Scientist: The target is the bacterial flagellar secretion chaperone FliS: MYRKNIKAYTTQNLQSELAVADPYRVIQLLMQGCLERLAQTRGAIERRDFEGKSQSVSKTMAIINGLQDSLDLSYGKVPEDLFALYDYMKVRMMDASRDMDIAAIDEVMTLMLTVKSGWDAIPVEERDKAIAQQKAGRTE

The starting nanobody is: EVQLVESGGGLVQPGRSLTLSCAASGFPFRKYGMGWYRQAPGKQRELVAAIISEAIKYADSVKGRFTISRDNAKNSIYLQMNSLRPEDTALYYCAALDFKRMRDYWGQGTQVTVSS

Colleague: Every structure and outcome here is predicted, and none is measured.

Scientist: Numbering each chain sequentially, does changing the binder's Arg103 to Pro reduce its affinity?

Colleague: Yes, predicted affinity falls sharply. Arg103, in the CDR3 loop, only grazes the target's Pro23, yet the mutant has no reliable binding pose. So light a contact hardly explains the loss; proline may instead distort the loop by restricting its backbone.

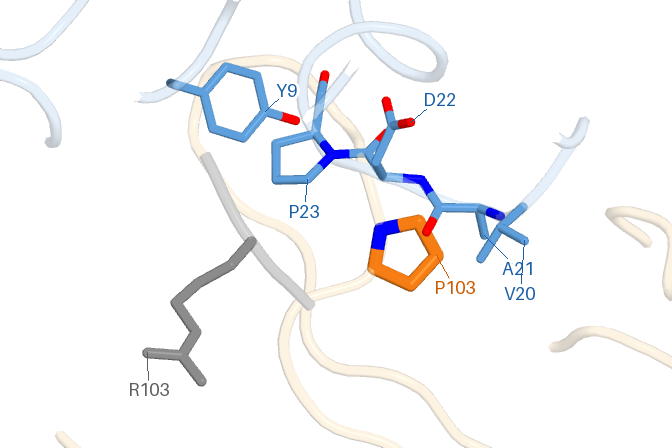
Arg103 to Pro is overlaid on the earlier pose, with the old side chain gray, the new one orange and target residues, including Asp22 and Pro23, blue. Each close-up shows one of several predicted models, with close polar atoms joined by dashes; the discussion ignores those that don't recur across predictions.

Scientist: Can you tell me whether Arg103 to Gln improves affinity?

Colleague: No, predicted affinity is about steady, so the starting design remains the current lead. Glutamine brushes the target's Pro23 just as arginine does, which suggests that the positive charge is dispensable here.

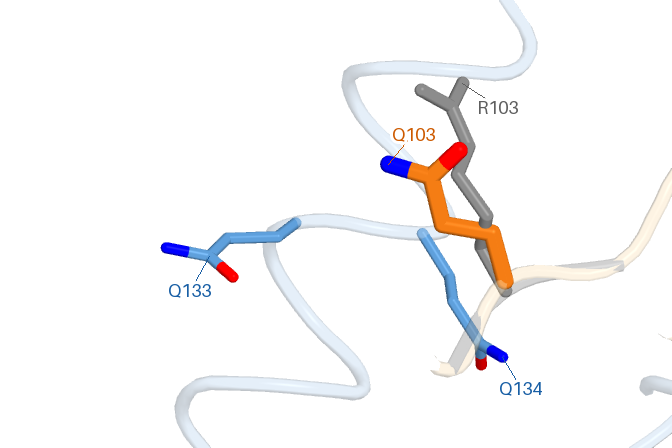
Arg103 to Gln is shown in the mutant's pose with target Gln133 and Gln134.

Scientist: How would Ile52 to Val change the binder's engagement with the target?

Colleague: It strengthens predicted engagement, and this mutant becomes the current lead. In CDR2, isoleucine rests against the target's Val26, Leu30 and Gly66. Valine, also branched and hydrophobic but a carbon smaller, keeps Leu30 and Gly66 and gives up Val26. The contacts alone don't explain the gain, though a smaller residue may let the loop settle more comfortably.

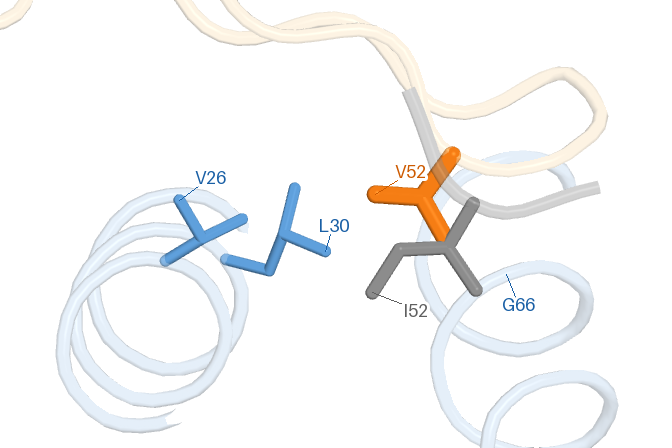
Ile52 to Val is shown with target Val26, Leu30 and Gly66.

Scientist: What does Asp104 to Tyr do to affinity?

Colleague: It lowers predicted affinity greatly. This CDR3 aspartate lies against the target's Asp22, and with tyrosine no convincing complex forms. Removing an acid beside another acid might seem helpful, but the aromatic ring is probably too bulky for the space.

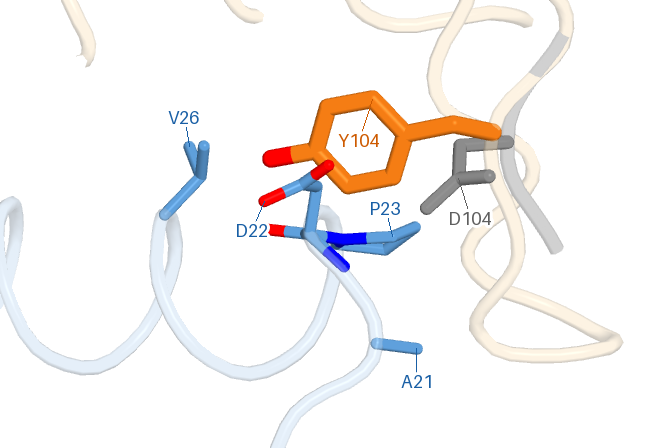
Asp104 to Tyr is overlaid on the earlier pose near target Ala21, Asp22 and Pro23.

Scientist: Does Leu97 to Asp reduce affinity?

Colleague: Yes, the predicted loss is large. Leu97 in CDR3 sits on the target's Pro23 and Val26, while the aspartate mutant cannot be placed with confidence. Burying a charge against these nonpolar residues would likely cost it its surrounding water and offer nothing in return.

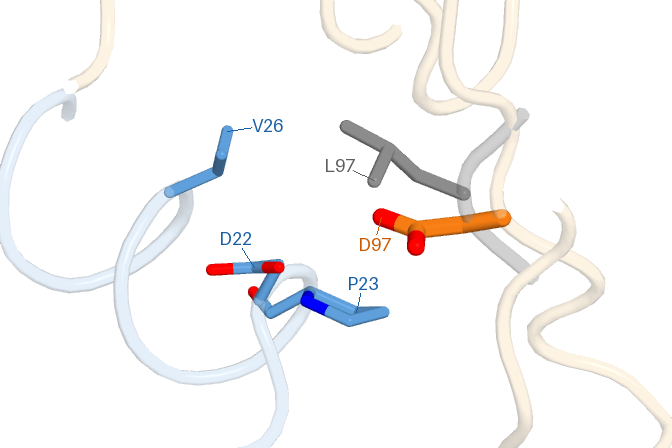
Leu97 to Asp is overlaid on the earlier pose near target Asp22, Pro23 and Val26.

Scientist: Do Lys100 to Tyr, Arg103 to Lys and Asp104 to Glu together improve affinity?

Colleague: No, predicted affinity drops steeply, and the binder sits differently. In the current lead, Lys100 hydrogen-bonds to the backbone of the target's Leu71 and leans on its Asp72. Tyr100 instead meets the target's Glu36 and bonds through its own backbone to target Arg37. Lys103 loses the light touch on target Pro23, and Glu104 trades target Asp22 for a hydrogen bond to the backbone of target Leu14. New bonds in a different pose need not mean a better fit, and none of these CDR3 changes can be blamed alone.

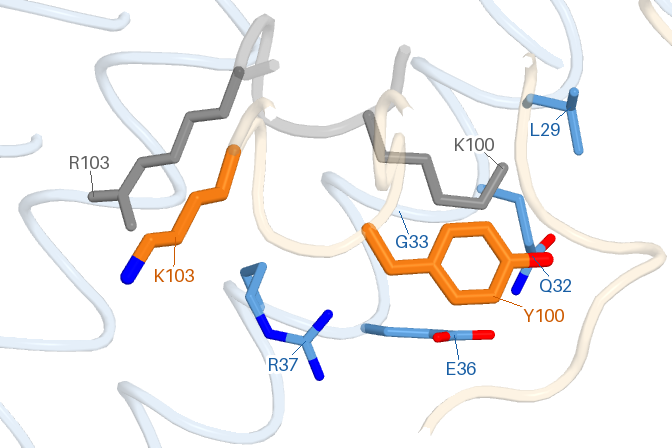
Lys100 to Tyr and Arg103 to Lys are shown in the mutant's pose with target Leu29, Glu36 and Arg37.

Scientist: How would Leu97 to Met affect engagement?

Colleague: It weakens predicted engagement. Methionine still covers the target's Pro23 and Val26, but the binder's Asp104 loses its contact with target Asp22. Staying hydrophobic seems to preserve the site, while the longer, unbranched chain may fit it less snugly.

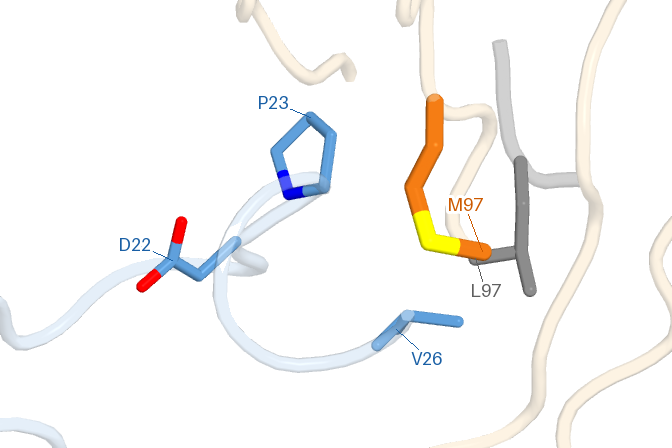
Leu97 to Met is shown with target Asp22, Pro23 and Val26.

Scientist: What do Ala55 to Leu, Asp98 to Glu and Asp104 to Lys do to affinity?

Colleague: They lower predicted affinity severely. In the current lead, Ala55 of CDR2 nestles against the target's Leu30 and Ile63, Asp98 of CDR3 skims target Pro23, and Asp104 meets target Asp22. The mutant has no dependable pose. Every replacement is larger, so crowding is plausible, but its source is unclear.

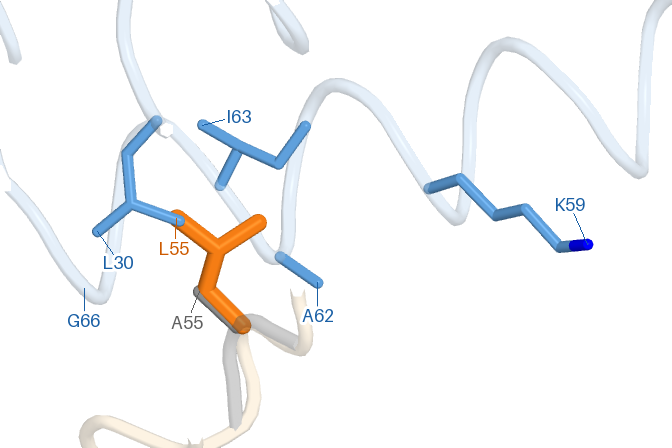
Ala55 to Leu is overlaid on the earlier pose near target Leu30, Ala62 and Ile63.

Scientist: Do Ile56 to Pro, Leu97 to Thr and Met102 to Ile reduce affinity?

Colleague: Yes, predicted affinity is far lower, with no clear bound arrangement. Ile56 in CDR2 has no lasting target contact, whereas Leu97 covers the target's Pro23 and Val26, and Met102 in CDR3 reaches target Pro23, Tyr24 and Trp119. Proline could bend CDR2, or threonine and isoleucine, which branch close to the backbone, could upset CDR3 packing. This mutant doesn't separate those possibilities.

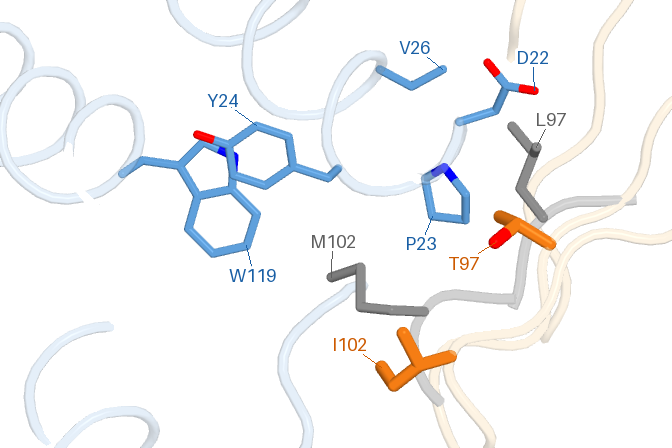
Met102 to Ile and Leu97 to Thr are overlaid on the earlier pose near target Pro23, Tyr24, Val26 and Trp119.

Scientist: Can you say whether Glu54 to Trp improves affinity?

Colleague: No, predicted affinity drops a long way. Glu54 in CDR2 lies against the target's Ala62 and Asn65 and hydrogen-bonds to the latter. With tryptophan, the binder's placement becomes uncertain. The large ring probably cannot reproduce that bond or fit along the helix.

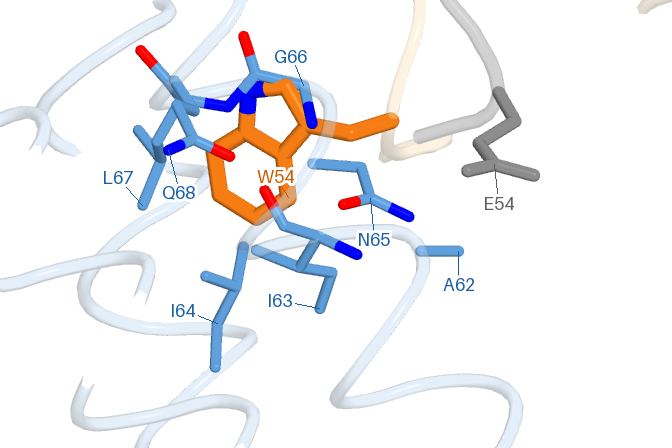
Glu54 to Trp is overlaid on the earlier pose near target Ala62, Asn65 and Gly66.

Scientist: How would Leu97 to Tyr change engagement?

Colleague: It greatly weakens predicted engagement. Leucine's fit against the target's Pro23 and Val26 gives way to an unresolved pose. Taken with aspartate and methionine, this suggests that the site selects for shape and size as well as hydrophobicity.

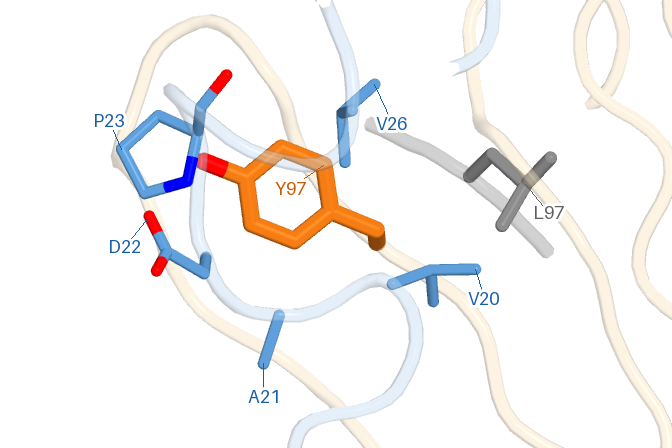
Leu97 to Tyr is shown with target Ala21, Asp22, Pro23 and Val26.

Scientist: What does Phe99 to Tyr do to affinity?

Colleague: It lowers predicted affinity drastically. Phe99 in CDR3 lodges among the target's Pro23, Val26, Ile27 and Ser70, and the mutant has no trustworthy pose. Tyrosine adds only a hydroxyl, so this mostly nonpolar pocket may lack the room or a suitably placed partner for it.

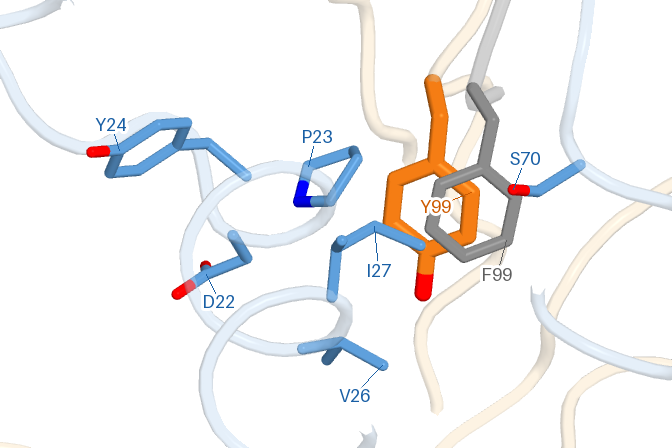
Phe99 to Tyr is overlaid on the earlier pose near target Pro23, Val26, Ile27 and Ser70.

Scientist: Does Phe99 to Ser reduce affinity?

Colleague: Yes, the predicted reduction is large, and again no pose is convincing. Small, polar serine presumably leaves empty the space the ring fills beside the target's Pro23, Val26 and Ile27. The pocket appears to need both bulk and a nonpolar surface.

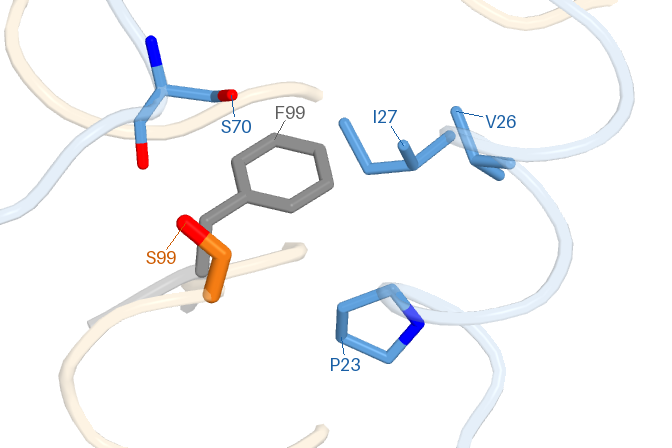
Phe99 to Ser is overlaid on the earlier pose near target Pro23, Val26, Ile27 and Ser70.

Scientist: Does Ala55 to Ser improve affinity?

Colleague: No, predicted affinity drops sharply. Alanine's methyl group touches the target's Leu30 and Ile63, while the serine mutant finds no settled position. Even a small hydroxyl may be too polar, or take too much room, between those hydrophobic side chains.

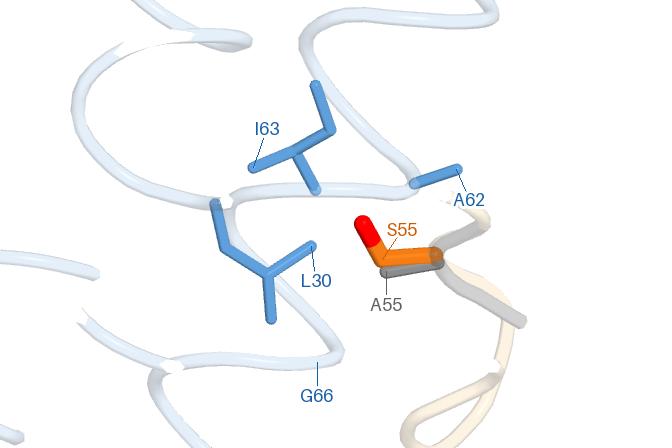
Ala55 to Ser is overlaid on the earlier pose near target Leu30, Ala62 and Ile63.

Scientist: How would Lys57 to Leu, Met102 to Gln and Asp104 to Ser change engagement?

Colleague: They strengthen predicted engagement, and all three join Val52 in the current lead. In CDR2, Lys57 touches the target's Leu29 and forms a salt bridge with its Glu36; leucine gives up the bridge but lies against target Leu29 and Leu30. Gln102 keeps methionine's contacts with target Pro23 and Tyr24 and loses target Trp119. It also hydrogen-bonds to the backbone of Tyr24 and, through its own backbone, to target Gln134. Ser104 rests on target Ala21 instead of Asp22. Broader hydrophobic packing, new hydrogen bonds and less repulsion between acids could each help, but no change is tested alone.

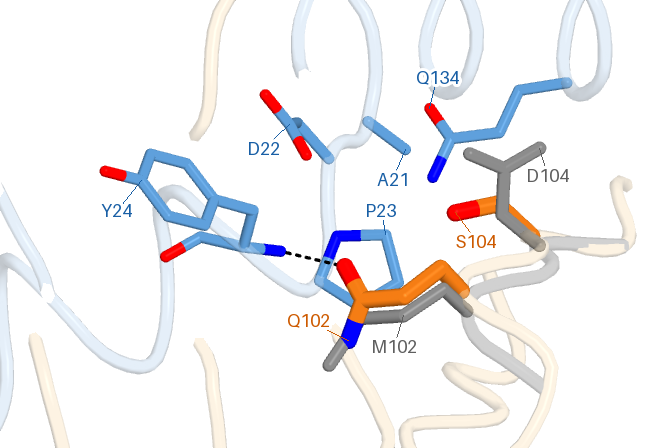
Met102 to Gln and Asp104 to Ser are shown in the mutant's pose with target Ala21, Asp22, Tyr24 and Gln134.

Scientist: What do Ala55 to Phe, Arg103 to Asn and Ser104 to Glu do to affinity?

Colleague: They lower predicted affinity greatly, leaving no reliable pose. In the current lead, Ala55 touches target Ile63, Arg103 now hydrogen-bonds to the backbone of target Gly137, and Ser104 meets target Ala21. Phenylalanine may crowd the helix, asparagine may fall short of Gly137, and glutamate may repel target Asp22, though their shares are unknown.

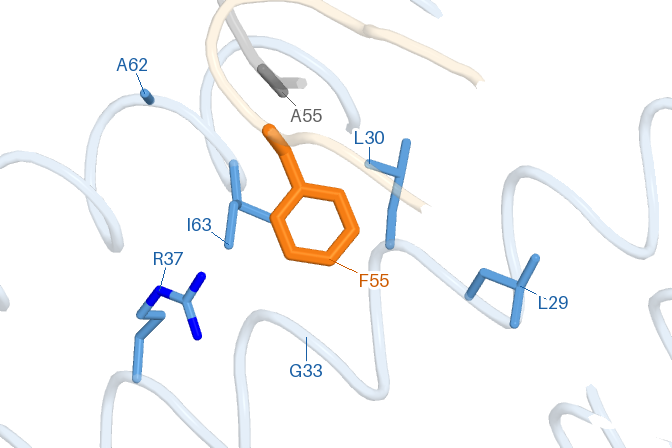
Ala55 to Phe is shown with target Leu29, Leu30, Ala62 and Ile63.

Scientist: Which design comes out best overall?

Colleague: The one carrying Ile52 to Val, Lys57 to Leu, Met102 to Gln and Asp104 to Ser. It is predicted to bind far better than the start, with a confidently modelled interface.

Its sequence is: EVQLVESGGGLVQPGRSLTLSCAASGFPFRKYGMGWYRQAPGKQRELVAAIVSEAILYADSVKGRFTISRDNAKNSIYLQMNSLRPEDTALYYCAALDFKRQRSYWGQGTQVTVSS

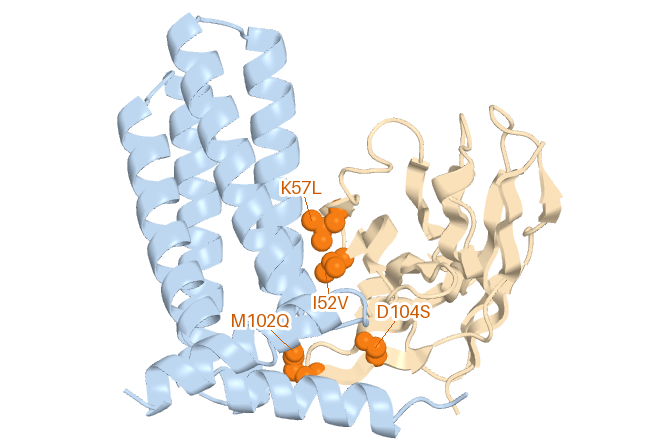
The whole final complex shows the target in pale blue and the binder in pale orange, with side chains that differ from the start as orange spheres.

Scientist: What does this target want from a binder?

Colleague: The predictions favor closely fitted nonpolar side chains on its helices. The binder's Leu97 and Phe99 cover the target's patch of Pro23, Val26 and Ile27, while the binder's Val52 and Ala55 fit around target Leu30, Ile63 and Gly66. Beside that core, the binder's polar Ser53 and Glu54 hydrogen-bond to target Asp69 and Asn65, respectively. Hydrophobic Leu57, hydrogen-bonding Gln102 and small, neutral Ser104 are favored in the binder as a set.

They argue against charge, an aromatic ring or a longer chain at binder position 97, a hydroxyl at 55 or 99, bulky rings at 54 or 104, and proline at 103.